The target is NTF2-related export protein 1 from Schizosaccharomyces pombe. The site is mostly beta sheet, offering hydrophobic patches, a polar cluster and strand backbone open to hydrogen bonding.

Target sequence: MESSVKYAQEFVQRYYSSLDTNRNGIAEFYRENSLILWNGKPMQVTEFTSMIVNLPYSKTKVEDFDSQQVMGNDMNIIIVVSGTIRFDGKKPHVFSYVSFYCIYLLVLRSSTNFL

Starting minibinder, 80 residues: MSRNRRLINELQEFLRRLEEEAAADGVDEFLVEPTPSINLPDDGVTEILARLTRRSDDDDEERIYLLTFKDGKLTPRRIQ

Predicted structure:
Amino acid sequence: MESSVKYAQEFVQRYYSSLDTNRNGIAEFYRENSLILWNGKPMQVTEFTSMIVNLPYSKTKVEDFDSQQVMGNDMNIIIVVSGTIRFDGKKPHVFSYVSFYCIYLLVLRSSTNFL
Amino acid sequence: MSRNRRLINELQEFLRRLEEEAAADGVDEFLVEPTPSINLPDDGVTEILARLTRRSDDDDEERIYLLTFKDGKLTPRRIQ
């Protein structure tokens, strides 16, 4: 219960701090074989992280976020974030970000389906 | 209801349907992997990728869905 809100808060703080001030570390938030959707473009993690390190300096302001535990597993959390991002101190842009945040996104079922 | 909460509700429904399908198909393991989606929308559209892995015995199946959220409605489309 409070764990999903706490995980979401920690994720949001770490992710956007990394994006703004430690972009080389952004890859730690993704699995090696993840696909990422950047403004309509699918990317592999390596392509995404290369793009991110080459973006202009950014300052991100998180305006709101929500989270929800899903699928009966405490470790499966949907996180939705909205806010603004500025590049090189220019006009802010509105962004939205959706992720299934979970350290363990494996939904493991009992080998017996008849309990 | 906020846009973010509405999107979460629609995502939960999508995941529930995938889980029901997996259970009906007798799948041993069901995994939805994080495919974070970052959108800079002008027009109120949020796009999300979702990768689904299903395991039965030694066989794995992978699907990729593009989910489009617009006007309070989430429309999934399997693209792989």
């Amino acid at each position: 219960m409070e764990s999903s809100v706490k995980y979401a808060q920690e994720f949001v703080q770490r992710y956007y701090s990394s994006l703004d001030t430690n972009r080389n570390g952004i890859a730690e938030f993704y699995r090696e074989n993840s696909l990422i959707l950047w403004n309509g473009k699918p990317m592999q993690v390596t392509e995404f992280t290369s793009m991110i390190v080459n973006l202009p300096y950014s300052k991100t302001k998180v305006e709101d976020f929500d989270s929800q535990q899903v699928m009966g597993n405490d470790m499966n959390i949907i996180i939705v974030v909205s806010g603004t991002i500025r590049f090189d101190g220019k006009k802010p842009h509105v962004f939205s970000y959706v992720s299934f945040y979970c350290i363990y996104l494996l939904v493991l079922r009992s080998s017996t389906n008849f309990l | 209801m906020s846009r973010n909460r509405r999107l979460i509700n629609e995502l939960q429904e999508f995941l529930r349907r995938l889980e029901e399908e997996a259970a009906a198909d007798g799948v041993d393991e069901f995994l939805v992997e994080p495919t974070p989606s970052i959108n800079l929308p002008d027009d109120g559209v949020t796009e999300i990728l979702a990768r689904l892995t299903r395991r039965s015995d030694d066989d794995d199946e992978e699907r990729i869905y593009l989910l489009t959220f617009k006007d309070g409605k989430l429309t999934p489309r399997r693209i792989q």

The binder lays its first helix across the sheet and pairs its second strand with target strands. All structures and binding outcomes here are computational estimates, and none has been measured. Each step mutates the binder's parent sequence, the best design so far, and is compared with it.

## Step 1: Leu15Ile

Should Leu15Ile be avoided?

Prediction: Not necessarily; it is about neutral. In the first helix, Leu15 rests against target Val70, Met71 and Phe100, while isoleucine reaches only Met71. The position seems to tolerate a differently shaped hydrophobic side chain. The parent sequence stays.

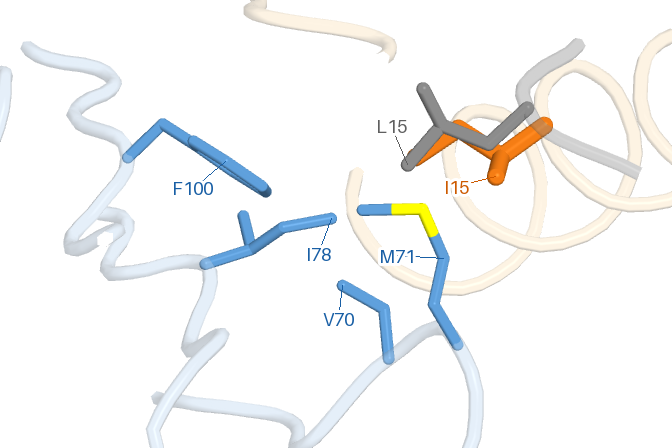
Leu15Ile, with the old side chain in gray, the new one in orange, and target Val70, Met71, Ile78 and Phe100 in blue. The close-ups each come from a single predicted structure, whose polar contacts are dashed; the discussion ignores those that don't recur across predictions.

## Step 2: Val27Ala

Does Val27Ala impair binding to the target?

Prediction: No, binding is left about intact. This loop valine only grazes target Arg109, and alanine only grazes target Phe114, so there is probably little to lose. The mutation is not kept.

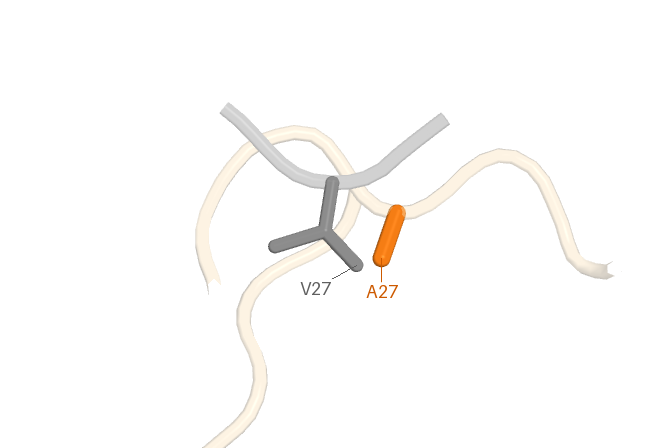
Val27Ala, with no target residue near enough to be drawn.

## Step 3: Thr46Ile

How is binding affected by Thr46Ile?

Prediction: Positively. In the third strand, threonine's hydrogen bond to target Ser96 gives way to isoleucine packing against the same residue. Binder Leu40 also gains contact with target Trp38 and His93. Nonpolar bulk may be worth more here than a hydrogen bond that water could equally supply. Ile46 joins the parent sequence.

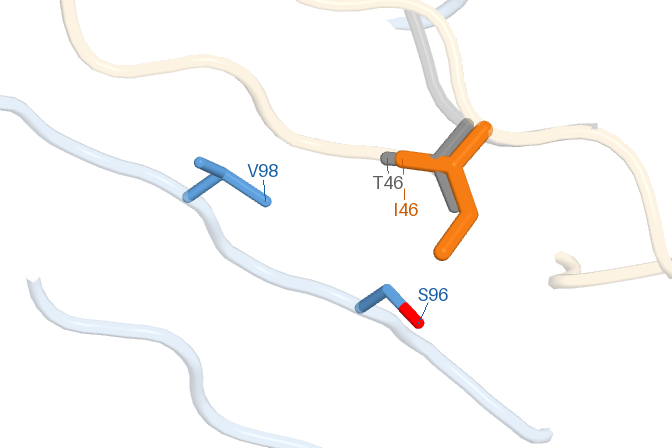
Thr46Ile beside target Ser96 and Val98.

## Step 4: Thr35Ser

Does the Thr35Ser variant lose affinity for the target?

Prediction: Yes, affinity is lost. This second-strand residue still touches target Leu35 and adds a hydrogen bond to its backbone. However, binder Val32 and Ala50 leave target Phe100, and binder Leu49 leaves target Leu35, which may outweigh the new bond. The parent sequence is unchanged.

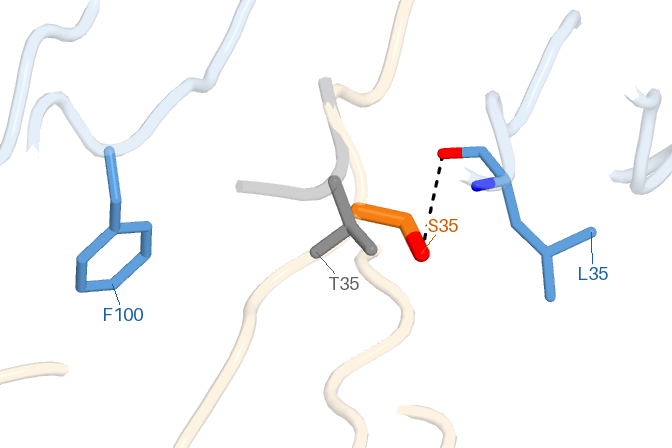
Thr35Ser with target Leu35 and Phe100.

## Step 5: Phe30Leu/Thr35Ser

Should Phe30Leu/Thr35Ser be avoided?

Prediction: No, it boosts binding. In the first strand, Leu30 keeps phenylalanine's backbone hydrogen bond to target Leu106, while Ser35 merely brushes target Leu35. Binder Pro34 gains target Phe100, and binder Asn39 gains a hydrogen bond to target Ser96. Since Thr35Ser alone is unfavorable, its effect appears to depend on position 30, though the contacts do not show why. Both mutations are carried forward.

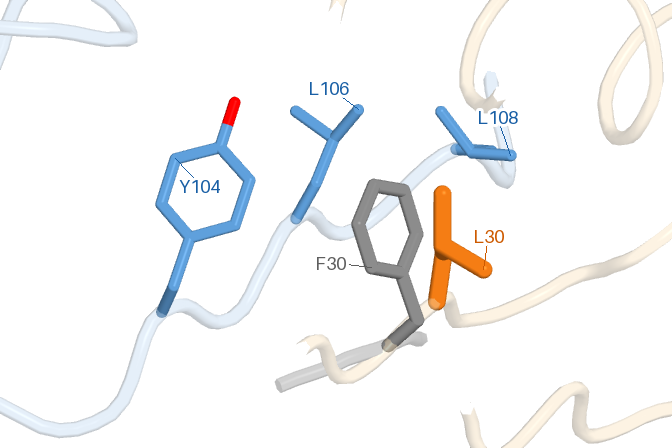
Phe30Leu near target Tyr104, Leu106 and Leu108.

## Step 6: Glu33Asp

Does Glu33Asp impair binding?

Prediction: Yes, binding is impaired. The loop glutamate hardly reaches target Ile103, and the shorter aspartate hardly reaches target Phe100. The cost may be indirect, as binder Leu15 trades target Val70 and Tyr104 for Phe100 and Leu105. The mutation is set aside.

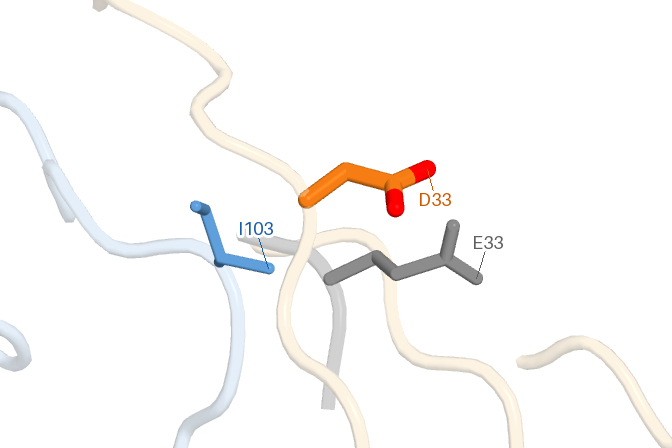
Glu33Asp next to target Ile103.

## Step 7: Ser35Thr

How is binding affected by the reversal Ser35Thr?

Prediction: Negatively, and by a lot. Threonine replaces serine's faint contact with packing and a hydrogen bond at target Leu35, but binder Asp28 loses its backbone bond to target Leu108. This variant carries Leu30 without Ser35, so the gain in step 5 seems to need the pair. Serine stays.

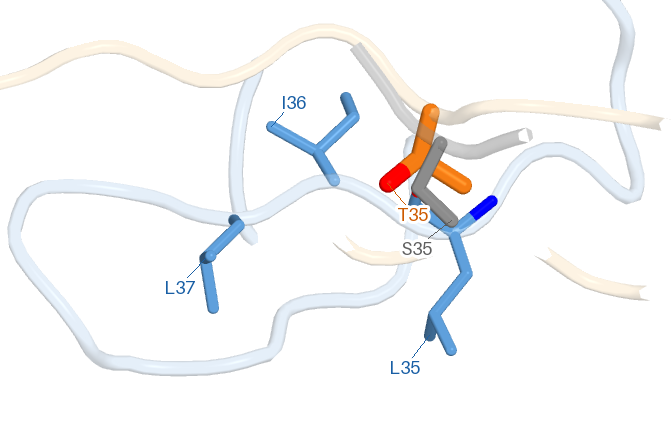
Ser35Thr alongside target Leu35, Ile36 and Leu37.

## Step 8: Leu11Tyr/Val32Leu/Leu40Thr

Does the Leu11Tyr/Val32Leu/Leu40Thr variant lose affinity?

Prediction: Yes, affinity falls. In the helix, Tyr11 keeps target Ile78 and adds Phe100. In the first strand, residue 32 moves from target Tyr104 to Asn113 and Leu115. Loop residue Leu40 nestles among target Trp38, Ile85, Phe87 and Phe95, of which threonine keeps only Phe95, while adding a hydrogen bond to target Asn39. A small polar residue plausibly suits this aromatic pocket poorly, but no mutation is isolated. None is kept.

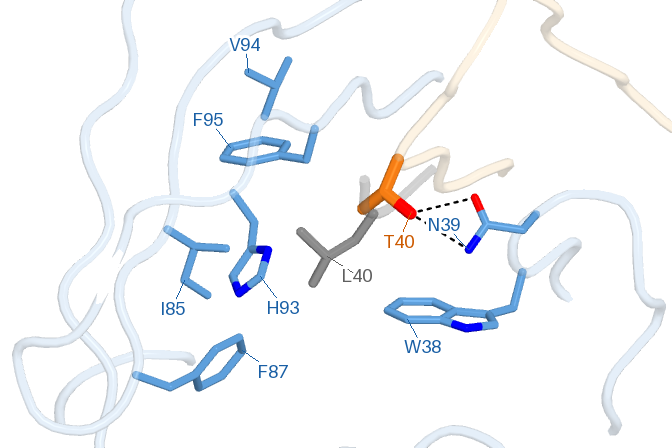
Leu40Thr among target Trp38, Asn39, Ile85, Phe87 and Phe95.

## Step 9: Leu11Ile

Should Leu11Ile be avoided?

Prediction: Not necessarily; it makes little difference. Isoleucine holds leucine's contact with target Ile78 and adds Phe100, while binder Gln12 lets go of target Val70. Either aliphatic side chain seems adequate for this nonpolar patch. Leu11 remains.

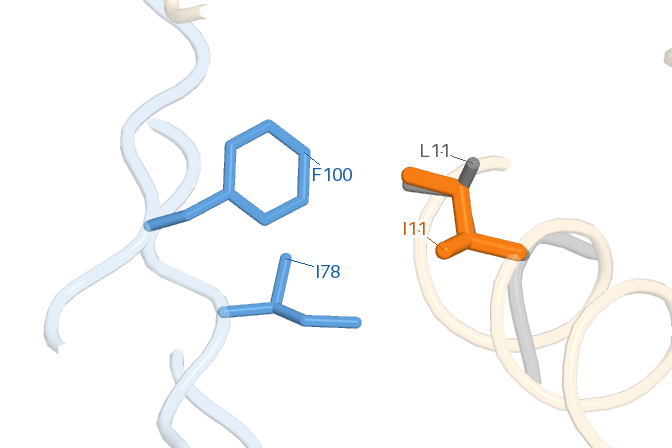
Leu11Ile facing target Ile78 and Phe100.

## Step 10: Ala22Ile

Does Ala22Ile impair binding?

Prediction: Yes, severely. Alanine scarcely meets target Leu108, whereas isoleucine presses against it. Meanwhile binder Asp28 loses its backbone bond to that leucine, and binder Asn4 its hydrogen bond to target Ser82. The bulkier, beta-branched residue may shift the first helix, where it sits. Ala22 is retained.

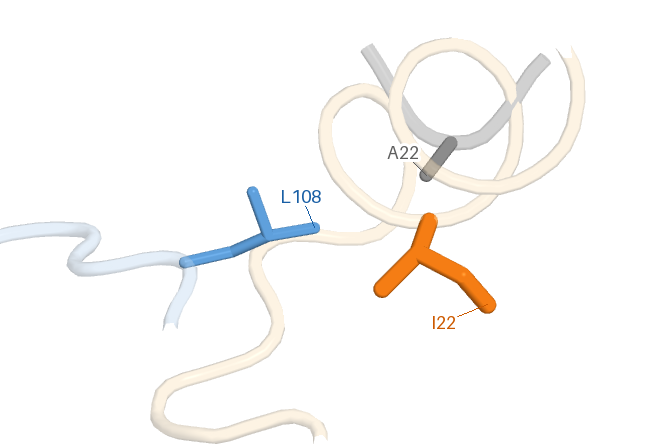
Ala22Ile beside target Leu108.

## Step 11: Ser35Tyr

How is binding affected by Ser35Tyr?

Prediction: Positively, though only slightly. Tyrosine lies against target Leu35, which serine only skims, and binder Asn4 gains a hydrogen bond to target Asp64. The ring may help by covering the leucine, but threonine also touches it and fares badly in step 7, so that contact is not a full explanation. Tyr35 enters the parent sequence.

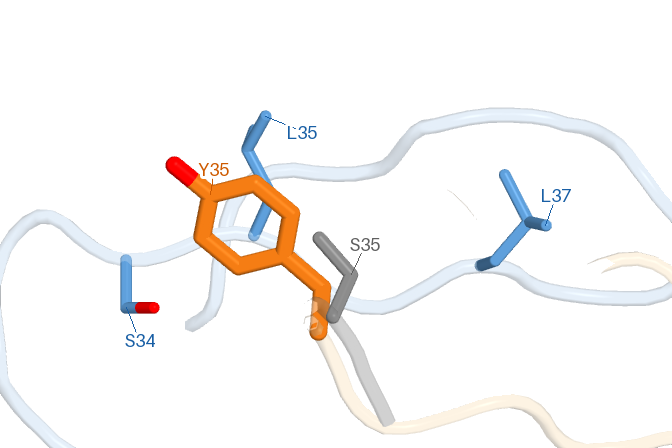
Ser35Tyr with target Ser34, Leu35 and Leu37.

## Step 12: Asn4Trp/Ser37Leu

Does the Asn4Trp/Ser37Leu variant lose affinity?

Prediction: Yes, a great deal. In the parent sequence, helix residue Asn4 hydrogen-bonds to target Asp64 and Ser82, and second-strand Ser37 pairs with the backbone of target Val98. The variant cannot be placed reliably on the target, so its contacts are unknown. Either larger side chain might crowd the interface, and both are discarded.

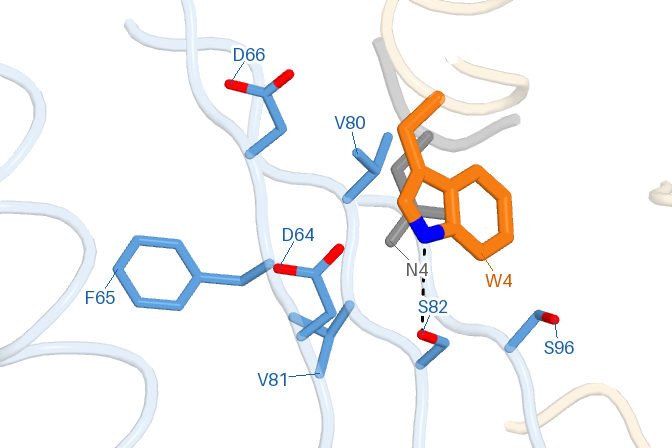
Asn4Trp near target Asp64, Asp66, Val80 and Ser82.

## Step 13: Asp28Trp

Should Asp28Trp be avoided?

Prediction: Yes, binding drops sharply. Both residues make the same backbone bond from the first strand to target Leu108, so local contacts do not explain the drop. Replacing a small acid with a large ring may act at a distance: binder Asn4 loses target Asp64, and binder Ile48 loses target Phe100. Asp28 stays.

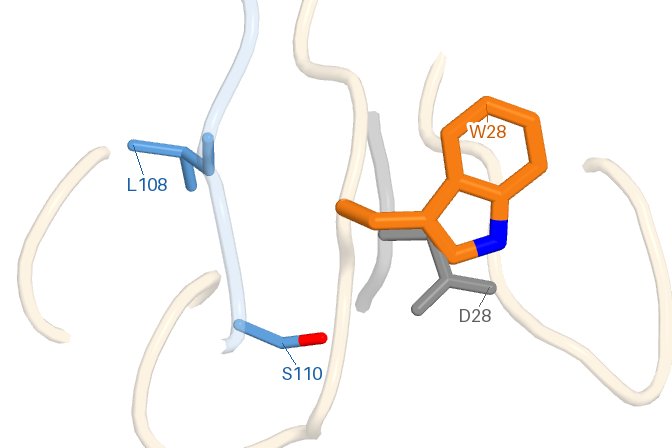
Asp28Trp next to target Leu108 and Ser110.

## Step 14: Leu30Met

Does Leu30Met impair binding?

Prediction: No, binding is essentially intact. The backbone bond moves from target Leu106 to Val107, which methionine also lies against. Exchanging similarly sized hydrophobic residues seems to rearrange contacts without a net benefit. The parent sequence keeps leucine.

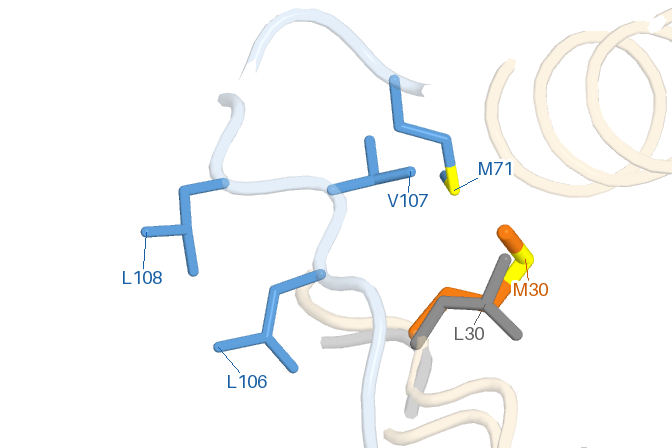
Leu30Met with target Met71, Leu106, Val107 and Leu108.

## Step 15: Ser37Val

How is binding affected by Ser37Val?

Prediction: Very negatively. Valine preserves the backbone bond to target Val98 and adds contact with target Leu37. Yet binder Arg5 loses its salt bridge to target Asp66, and binder Asn4 swaps target Ser82 for Asp66. Extra bulk at binder position 37 may displace the helix, a reading that also fits the leucine variant in step 12. Ser37 remains.

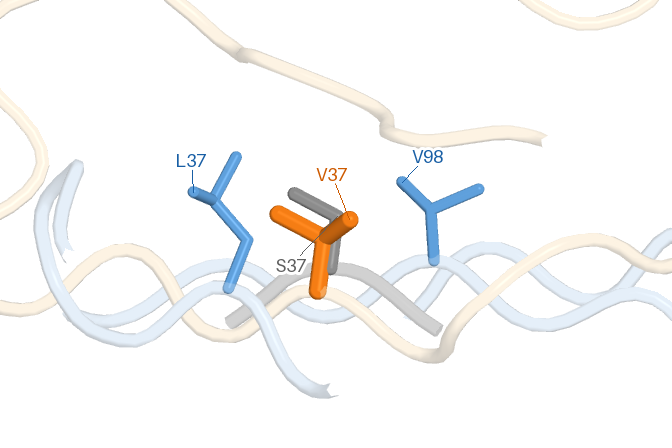
Ser37Val with target Leu37 and Val98.

## Step 16: Glu33Asp/Tyr35Ser/Pro36Ala

Does the Glu33Asp/Tyr35Ser/Pro36Ala variant lose affinity?

Prediction: No, it gains affinity. Asp33 gives up glutamate's salt bridge to target Arg31 and contact with target Ile103. Ser35 still touches target Leu35, and its backbone now bonds to target Ser99 and Phe100. Ala36 retains proline's contacts with target Tyr30, Leu37 and Tyr97 and adds a backbone bond to target Leu35.

Alanine has the backbone NH that proline lacks, so fuller pairing of the second strand is a plausible cause, although no mutation can be credited alone. All three are carried forward.

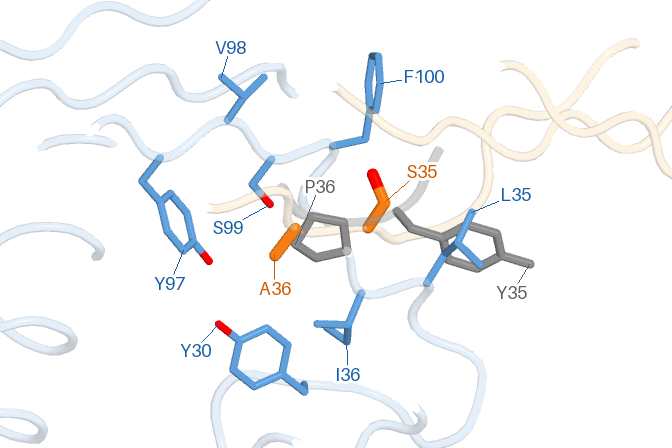
Pro36Ala and Tyr35Ser among target Tyr30, Leu35, Tyr97, Ser99 and Phe100.

## Step 17: Ile48Gln

Should Ile48Gln be avoided?

Prediction: Yes, binding drops. In the third strand, isoleucine covers target Val98, and glutamine reaches both Val98 and Phe100. A polar amide probably sheds water at a cost on this nonpolar surface, and binder Ser35 also loses its bond to target Ser99. Ile48 is retained.

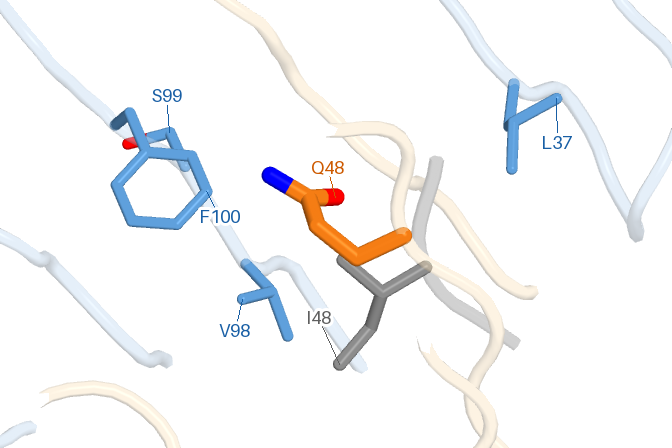
Ile48Gln near target Leu37, Val98, Ser99 and Phe100.

## Step 18: Ala36Trp

Does Ala36Trp impair binding?

Prediction: Yes, binding is weakened. Tryptophan keeps alanine's contacts, adds target Ser34 and Tyr101, and hydrogen-bonds to target Tyr97. However, binder Pro34 loses its backbone bond to target Leu35, and binder Asn39 a hydrogen bond to target Ser96. The large ring may strain the pairing on either side. Ala36 stays.

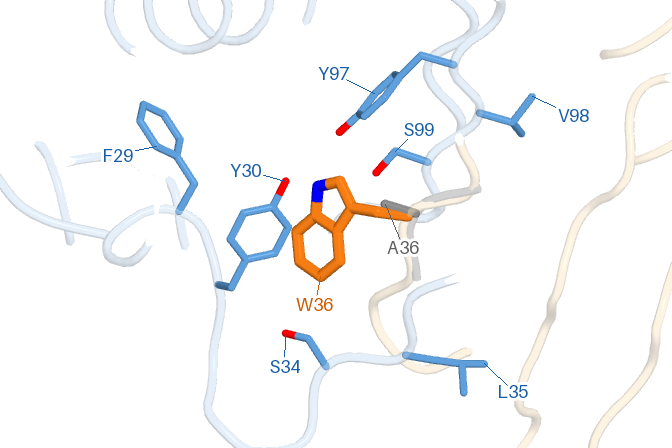
Ala36Trp among target Tyr30, Ser34, Leu35 and Tyr97.

## Step 19: Leu15Phe/Ala36Pro

How is binding affected by Leu15Phe/Ala36Pro?

Prediction: Negatively, by a wide margin. Phe15 keeps target Val70 and Met71 and adds Phe100. Pro36 gains target Ile36 but loses the backbone bond to target Leu35, as does binder Pro34. This fits a role for the NH at position 36, though phenylalanine may share the blame. Neither mutation is kept.

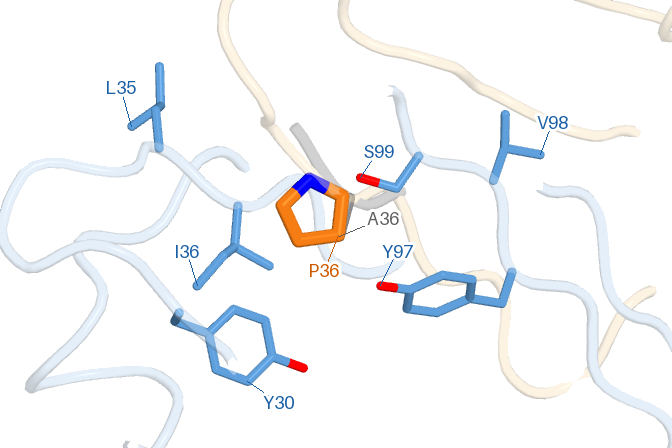
Ala36Pro beside target Tyr30, Leu35, Ile36 and Tyr97.

## Which design comes out best?

The design from step 16 does. It carries Phe30Leu/Glu33Asp/Thr35Ser/Pro36Ala/Thr46Ile, has a confidently modelled interface, and is predicted to bind far better than the start.

Final sequence: MSRNRRLINELQEFLRRLEEEAAADGVDELLVDPSASINLPDDGVIEILARLTRRSDDDDEERIYLLTFKDGKLTPRRIQ

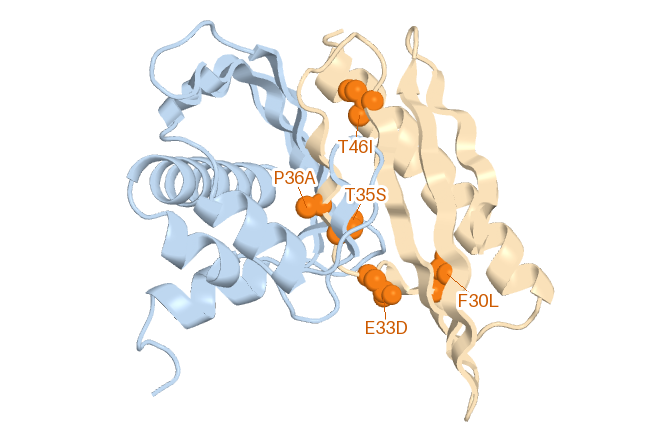
The final complex, with the target in pale blue, the binder in pale orange, and side chains that differ from the start as orange spheres.

## What does this target want from a binder?

The predictions favor a binder whose residues 34 to 39 pair through their backbone with two target strands, around Leu35 to Asn39 and Ser96 to Phe100. Small side chains suit the middle of this segment, with alanine at 36 and serine at 37, while the preferences at 33 and 35 appear to depend on the surrounding sequence.

They also favor aliphatic residues nearby: binder Ile46 on target Ser96, binder Ile48 on target Val98, and probably binder Leu40 in the aromatic pocket. Binder Ile38, never varied, contacts target Trp38, Phe48 and Tyr97. Along the helix, polar Asn4 and Arg5 meet target Asp64, Ser82 and Asp66, while Ile8, Leu11 and Leu15 cover the sheet, the last two tolerating isoleucine.

The predictions argue against added bulk at binder positions 22, 28, 36 and 37, a polar residue at 48, and probably proline at 36. Several unfavorable mutations gain contacts locally while hydrogen bonds vanish elsewhere, so each change is best judged across the whole interface.